# A nanobody against a Streptomycetaceae sporulation protein

The target is a sporulation protein from Streptomycetaceae, or possibly one domain of it.

Target sequence: MKRGTAAYEAAQEAMAEILLERARNGDRPIQYGELSKLLEEQGHNVPAHSVEMDLLLADVSRQESPDRKKAMLSAMVVFKDPNKREPGAGFYRLAREEFARKGDNMTIWGKEMERLARDYRQG

Starting nanobody: QVQLQESGGGLVQAGGSLRLSCAASGRTFRLYAMGWFRQAPGKEREFVATIRRSDGSTYYTDSVKGRFTISRDNAKNTVYLQMNSLKPDDTAVYYCAASDVFSEYVYAELAYNYWGQGTQVTVSS

Modelled complex:
Amino acid sequence: MKRGTAAYEAAQEAMAEILLERARNGDRPIQYGELSKLLEEQGHNVPAHSVEMDLLLADVSRQESPDRKKAMLSAMVVFKDPNKREPGAGFYRLAREEFARKGDNMTIWGKEMERLARDYRQG
Amino acid sequence: QVQLQESGGGLVQAGGSLRLSCAASGRTFRLYAMGWFRQAPGKEREFVATIRRSDGSTYYTDSVKGRFTISRDNAKNTVYLQMNSLKPDDTAVYYCAASDVFSEYVYAELAYNYWGQGTQVTVSS
């Protein structure tokens, strides 16, 4: 699916809803494969290791933080591997380059998880 | 957002050389990668070369390796494609493309969300 198409926009909306609900509930981060499966169950073909997943995660974080001050929802999406249970390289690039986050990867991710609680946690 | 303008296309004899330029304007600090695609008559658009902003790494399709060189001038936000040893099969419209998202799939057309209008390259025998 191409950016700017109805199919892409529908997948983007579905992903945003999944991640917003988890952030609001204070749920654990979701794995790429789990997110891919949930999207597929809603009729969106977004493979866990794909250009579509990379594009959607960036666009969801941008959509929910137009001024780049709110938490990046893509911080909620992590690898399955227990030795690498963190977001992918694309998250850290977006965080540094567009969201002006500072520090090493673990500092950026840890602070972003705090921002998720500040900005989205309900109750 | 980002506007891309190609230049440098034209007619060249087989064995000759040509340099394409692509100037980016707008919010270029958000670009992760810039690259070149080409579309020959009756064929699908295909990946030619890309260069990543972060580390300057380059990637080429096999048919151009050793003949084409992609490079960039960060001060001018311009990417170049030096095309040497041109063959009639290189005849195509060449498109500059840019991505504002990190992806390891730099060969995929879908990774690029900004496109120029293209410049014609014609290689005569």
């Amino acid at each position: 699916m191409k950016r700017g198409t109805a199919a892409y926009e529908a997948a983007q909306e579905a992903m945003a809803e999944i991640l917003l609900e988890r952030a609001r509930n204070g749920d654990r981060p979701i794995q790429y494969g789990e997110l891919s499966k949930l999207l597929e169950e809603q009729g969106h073909n977004v493979p866990a290791h794909s250009v579509e997943m990379d594009l959607l995660l960036a666009d969801v974080s941008r959509q929910e933080s137009p001024d780049r001050k709110k938490a990046m929802l893509s911080a909620m999406v992590v690898f399955k591997d227990p030795n690498k249970r963190e977001p992918g390289a694309g998250f850290y690039r977006l965080a540094r380059e567009e969201f002006a986050r500072k520090g090493d990867n673990m500092t950026i991710w840890g602070k972003e998880m705090e921002r998720l609680a500040r900005d989205y946690r309900q109750g | 957002q980002v506007q891309l303008q190609e230049s440098g296309g034209g007619l060249v004899q087989a064995g000759g050389s040509l340099r394409l330029s692509c100037a980016a304007s707008g919010r270029t600090f958000r670009l992760y990668a810039m690259g070149w695609f080409r579309q020959a008559p009756g064929k699908e658009r295909e990946f030619v070369a890309t260069i990543r902003r972060s580390d300057g790494s380059t990637y080429y399709t096999d048919s151009v390796k050793g003949r084409f060189t992609i490079s960039r001038d960060n001060a001018k936000n311009t990417v170049y494609l030096q095309m040497n040893s041109l063959k009639p099969d290189d005849t195509a419209v060449y498109y500059c493309a840019a991505s504002d998202v990190f992806s390891e799939y730099v060969y995929a057309e879908l990774a690029y969300n900004y496109w120029g209008q293209g410049t014609q390259v014609t290689v005569s025998s």

The site is largely helical, spanning target Val51 to Arg62 and Ala89 to Glu98, with loop residues including Arg3, His49 and Ser50. The binder meets it mainly through CDR3. Numbering runs sequentially along each chain, without an antibody scheme.

All structures, gains, losses and ties described here come from computation rather than measurement. Each round modifies the best design so far, called the template, and is compared with it.

## CDR3 and its CDR1 neighbors

What happens when binder Arg30 goes to Lys and Tyr105 to Asp? The result is a large predicted loss. In the template, Arg30 of CDR1 forms a salt bridge with target Glu98, while Tyr105 lies against target His49, Ser50 and Val51 and hydrogen-bonds to the His49 backbone. Lysine keeps the charge, but aspartate gives up the ring and may be repelled by target Asp54. With no reliable pose, neither replacement can be singled out.

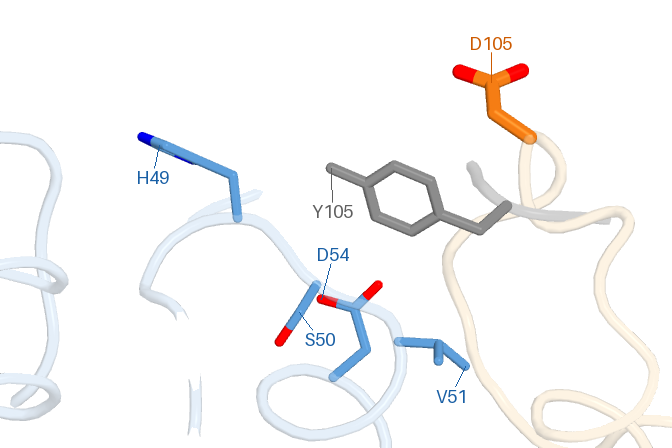
Tyr105 to Asp, laid onto the template's pose near target His49, Ser50, Val51 and Asp54, with the old side chain gray, the new one orange and the target blue. The close-ups each come from a single predicted structure, whose polar contacts are dashed; the text follows the consensus of the predictions, so the two can differ.

How does the binder fare with Tyr32 to Lys, Asp100 to Arg, Ser103 to Ala and Ala111 to Gly? It is predicted to bind far worse, and its placement is uncertain. Binder Asp100 normally pairs with target Arg3 and Arg62, which an arginine would likely repel. Alanine also lacks the hydroxyl through which Ser103 bonds to target Asp54. Tyr32 and Ala111 only graze the target in the template.

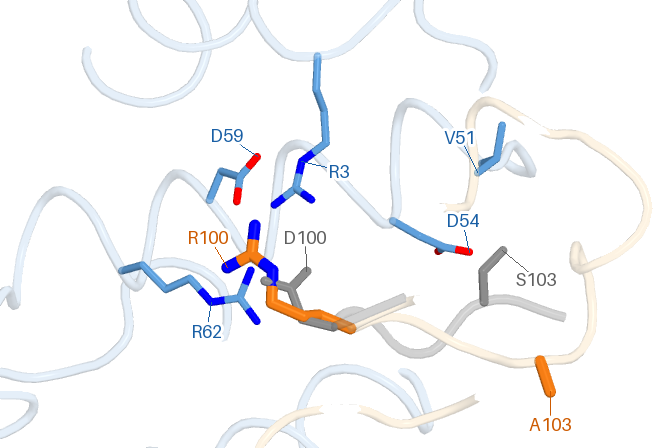
Asp100 to Arg and Ser103 to Ala, laid onto the template's pose near target Arg3, Asp54 and Arg62.

What about Asp100 to Ile alone? This is computed to be strongly unfavorable, with no dependable pose. A hydrocarbon side chain cannot form salt bridges, so it probably leaves target Arg3 and Arg62 without a partner.

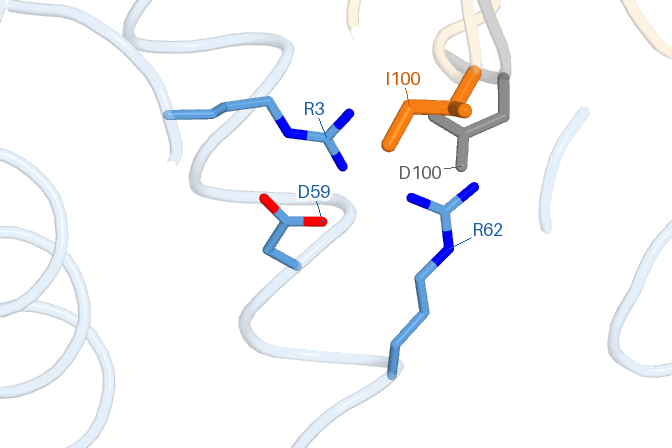
Asp100 to Ile, laid onto the template's pose near target Arg3, Asp59 and Arg62.

What follows from Ser103 to Thr? It gives a predicted gain and becomes the template. Threonine keeps serine's hydrogen bond and packing with target Asp54, and binder Leu110 picks up contact with target Glu52. The added methyl group may steady the loop or improve the fit, though the contacts do not settle this.

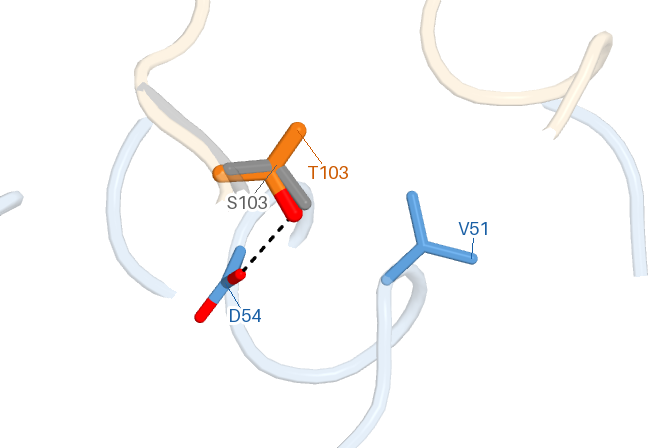
Ser103 to Thr beside target Val51 and Asp54.

What do Ala108 to Glu and Asn113 to Asp do together? They make a better predicted binder, and both are carried forward. Asp113 still rests against target Arg3, as asparagine did, and adds a salt bridge to it. Glu108 packs against target Val51, which alanine scarcely reached, but brings its negative charge near target Glu52. Either replacement could account for the gain.

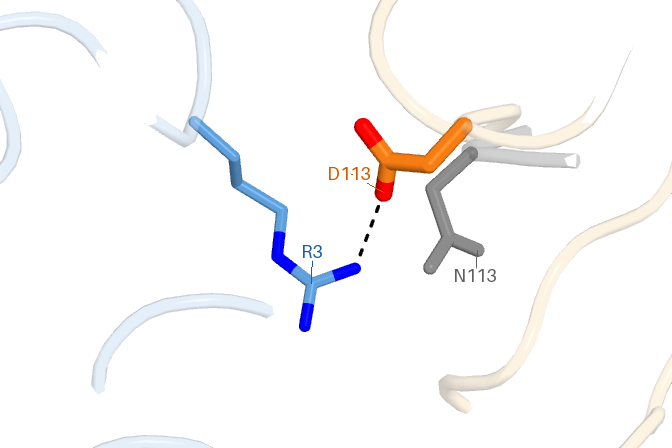
Asn113 to Asp beside target Arg3.

How does the template respond to Asp100 to Ala, Val101 to Ile, Thr103 to Ser and Tyr105 to Asp? There is a large predicted loss, and no trustworthy pose. The acid facing target Arg3 and the ring covering target His49 to Val51 both go, and the threonine reverts. Isoleucine might crowd target Asp54, Leu55 and Ala58, where Val101 nestles, but its own effect is hidden.

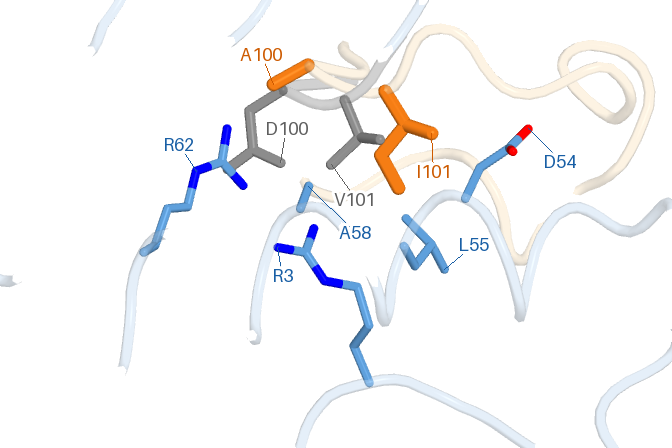
Val101 to Ile and Asp100 to Ala, laid onto the template's pose near target Arg3, Asp54, Leu55, Ala58 and Arg62.

What comes of Arg30 to Ile, Leu31 to Ile, Glu108 to Ser and Asp113 to Ala? Predicted binding is about the same, so the template stays. Contacts with target Val51 and Arg3 fade, including the Asp113 salt bridge. In exchange, binder positions 30 and 108 no longer hold like charges near target Arg62, Arg68 and Glu52, so the effects may cancel. Position 31 has no stable contact either way.

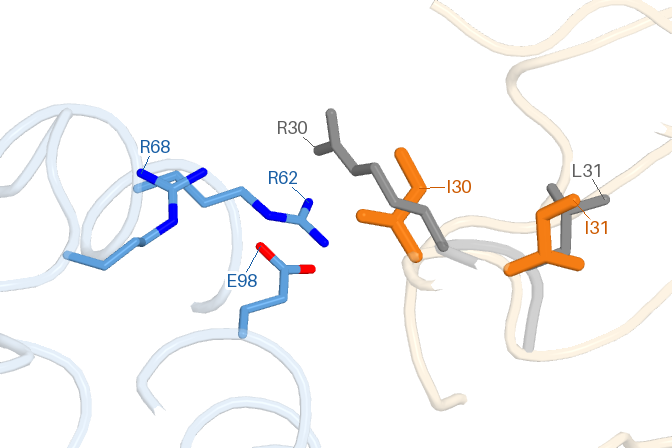
Arg30 to Ile and Leu31 to Ile, with target Arg62, Arg68 and Glu98.

## The CDR3 tip and the target helices

What is the effect of Tyr32 to Phe, Phe102 to Thr, Thr103 to Val and Tyr105 to His? The variant is a much poorer predicted binder, and its pose shifts. Phe102 lay across target Ala89, Gly90 and Arg93, where small residues leave room for a ring. Thr102 instead hydrogen-bonds to target Glu97 and Glu98, which Phe32 also touches.

Val103 cannot hydrogen-bond to target Asp54, although His105 now does. Binder Arg53 loses its salt bridge to target Glu97, and Asp100 its backbone bond to target Arg62. The new polar contacts apparently cannot make up for the original fit.

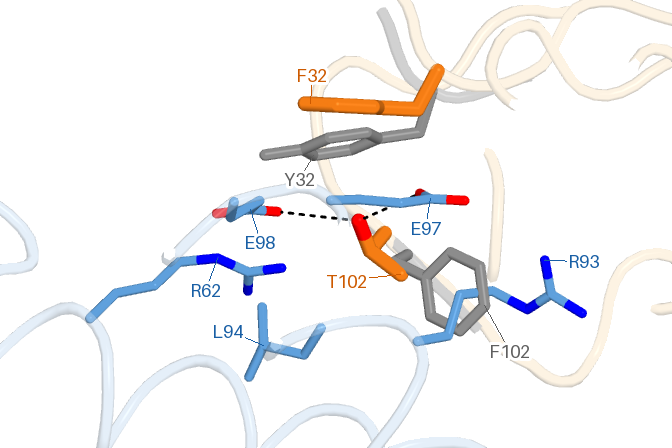
Phe102 to Thr and Tyr32 to Phe near target Arg93, Leu94, Glu97 and Glu98, with the old binder laid onto the new pose.

And Tyr32 to Ile, Val101 to Gln, Phe102 to His and Asp113 to Trp? The set is computed to be highly unfavorable, and no clear pose emerges. Polar side chains replace the hydrophobic pair lying against the target helices, which plausibly weakens packing. Tryptophan also cannot form a salt bridge with target Arg3, and Tyr32's ring is lost from beside target Glu97.

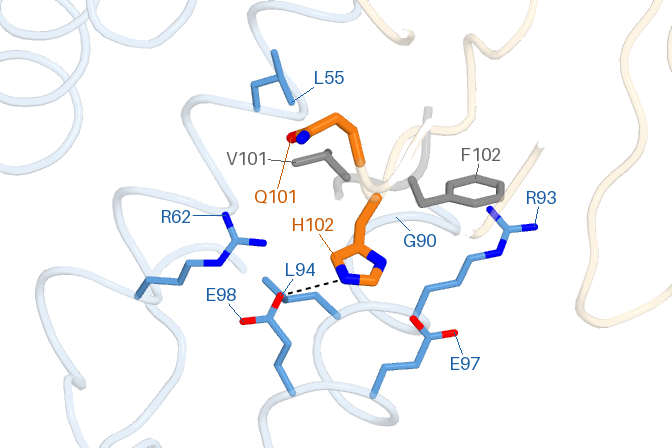
Phe102 to His and Val101 to Gln, with target Leu55, Gly90, Arg93 and Leu94.

Where do Ser54 to Thr, Thr103 to Ile, Tyr105 to Gly and Ala111 to Val lead? They lead to a large predicted loss, with the binder's position unresolved. Isoleucine offers target Asp54 no hydroxyl, and glycine leaves nothing to cover target Val51. These changes look more disruptive than the modest enlargements at binder Ser54, which hydrogen-bonds to target Arg93, and at Ala111, but none is tested alone.

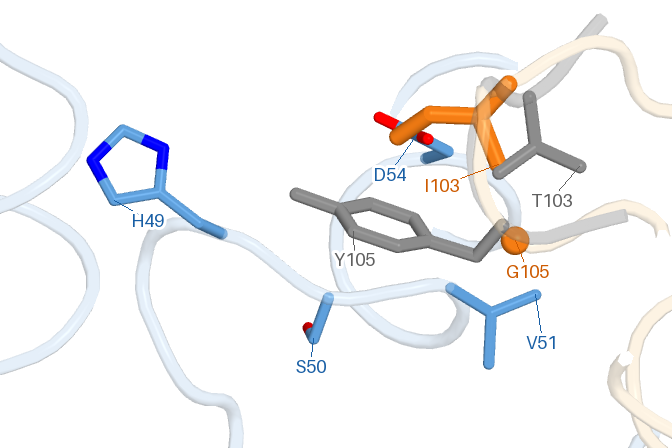
Thr103 to Ile and Tyr105 to Gly, laid onto the template's pose near target His49, Ser50, Val51 and Asp54.

## Around target Arg3

What happens with Phe29 to Ser, Leu31 to Ile, Leu110 to Glu and Asp113 to Ala? The variant is predicted to bind better, and all four replacements enter the template. Leu110 packed on target Val51, whereas glutamate only brushes target Met1, Val51 and Leu55. Ala113 gives up the salt bridge to target Arg3, and positions 29 and 31 make no lasting contact. Binder Glu108 is no longer close to target Glu52, which may ease repulsion, but otherwise the contacts do not explain the gain.

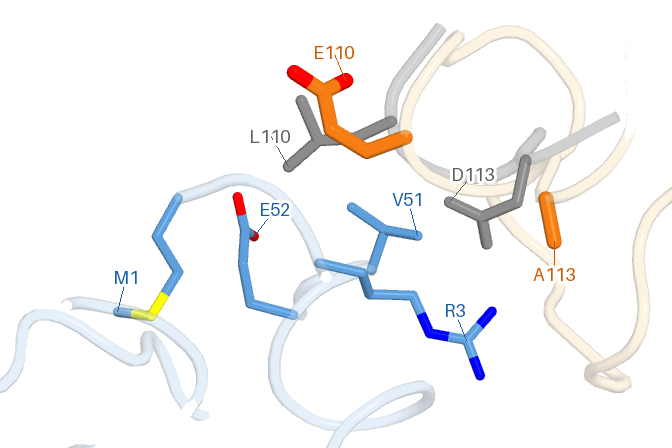
Leu110 to Glu and Asp113 to Ala, with target Met1, Arg3, Val51 and Glu52.

What does Asp100 to Asn do on its own? It yields a poorer predicted binder and is not kept. Asparagine has nearly the same shape, hydrogen-bonds to target Arg3 and preserves the backbone bond to target Arg62, but the salt bridges vanish. Together with the larger loss for isoleucine, this suggests that polarity helps here and negative charge helps more.

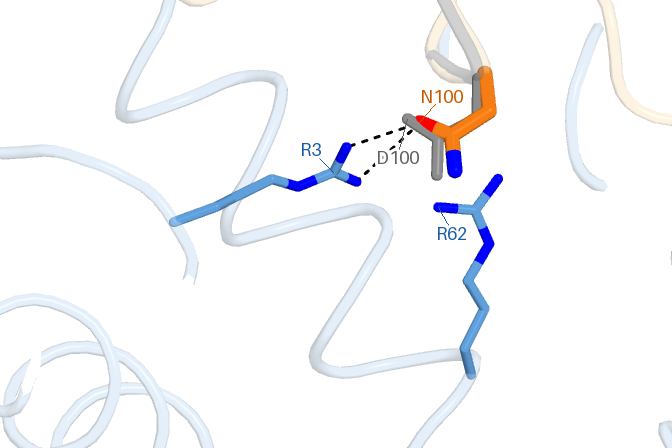
Asp100 to Asn beside target Arg3 and Arg62.

## CDR2 and the aromatic contacts

How do Ser54 to Lys, Phe102 to Arg, Tyr105 to Val and Ala111 to Leu fare? The design is predicted to bind much worse and has no convincing pose. Binder positions 54 and 102 both touch target Arg93, so positive charges there probably meet repulsion. Valine also lacks the reach and hydroxyl that let Tyr105 bond to the target His49 backbone.

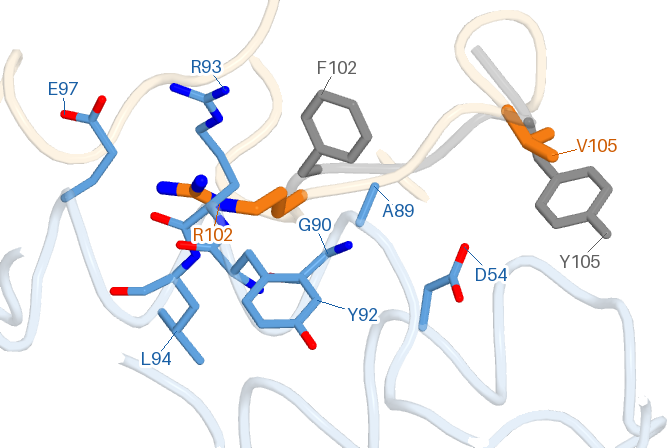
Phe102 to Arg and Tyr105 to Val, laid onto the template's pose near target Asp54, Ala89, Gly90 and Arg93.

What results from Arg52 to Trp with Tyr105 to His? The pair brings a predicted loss. His105 still packs on target Ser50 and Val51, but bonds to the backbone of Ser50 instead of His49. In CDR2, Trp52 just grazes target Arg93, where arginine had no regular contact. Nearby, binder Ser54 trades packing on Arg93 for a hydrogen bond, and binder Arg53 loses its salt bridge to target Glu97.

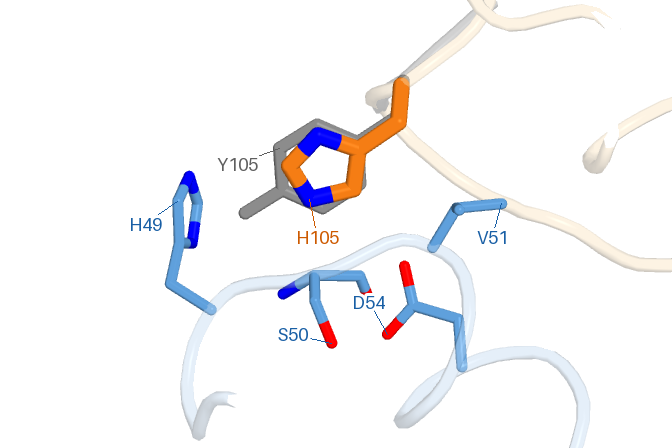
Tyr105 to His beside target His49, Ser50, Val51 and Asp54.

What if Tyr105 to His comes with Ser57 to Asn instead? Predicted binding is essentially unchanged, and the template stands. Binder position 57 stays clear of the target, and His105 makes the same contacts as in the previous round. Histidine therefore seems tolerated, which points to Trp52 as the likelier cause of that loss.

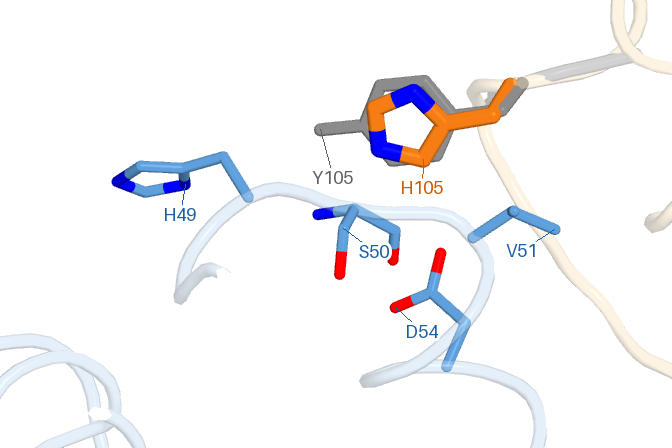
Tyr105 to His, with target His49, Ser50, Val51 and Asp54.

## What the target wants from a binder

The best design carries Phe29 to Ser, Leu31 to Ile, Ser103 to Thr, Ala108 to Glu, Leu110 to Glu and Asn113 to Ala. It is predicted to bind far better than the starting nanobody, with a confidently modelled interface.

Final nanobody: QVQLQESGGGLVQAGGSLRLSCAASGRTSRIYAMGWFRQAPGKEREFVATIRRSDGSTYYTDSVKGRFTISRDNAKNTVYLQMNSLKPDDTAVYYCAASDVFTEYVYEEEAYAYWGQGTQVTVSS

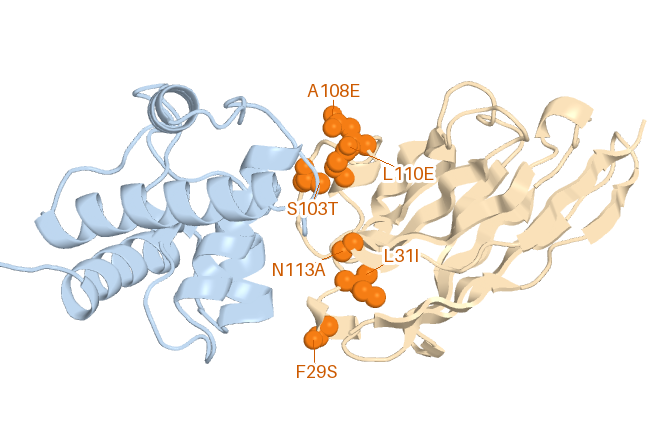
The final complex, with the target pale blue, the binder pale orange and side chains that differ from the start as orange spheres.

The predictions most clearly favor aspartate at binder position 100, facing target Arg3 and Arg62, and threonine over serine at 103, bonding to target Asp54. They also favor keeping hydrophobic Val101 against target Leu55 and Ala58, and Phe102 over target Ala89, Gly90 and Arg93, although these were only replaced in groups. Position 105 appears to suit a hydrogen-bonding ring, tyrosine or histidine, against target Ser50 and Val51.

Around this core, binder Arg30, Tyr32 and Arg53 engage target Glu97 and Glu98. Positions 108, 110 and 113 seem more forgiving, and a salt bridge from 113 is dispensable. The predictions argue against removing the charge at 100 and, less directly, against losing the hydroxyl at 103, stripping the rings from 102 or 105, adding bulk at binder position 52, or placing new positive charges beside the target's arginines.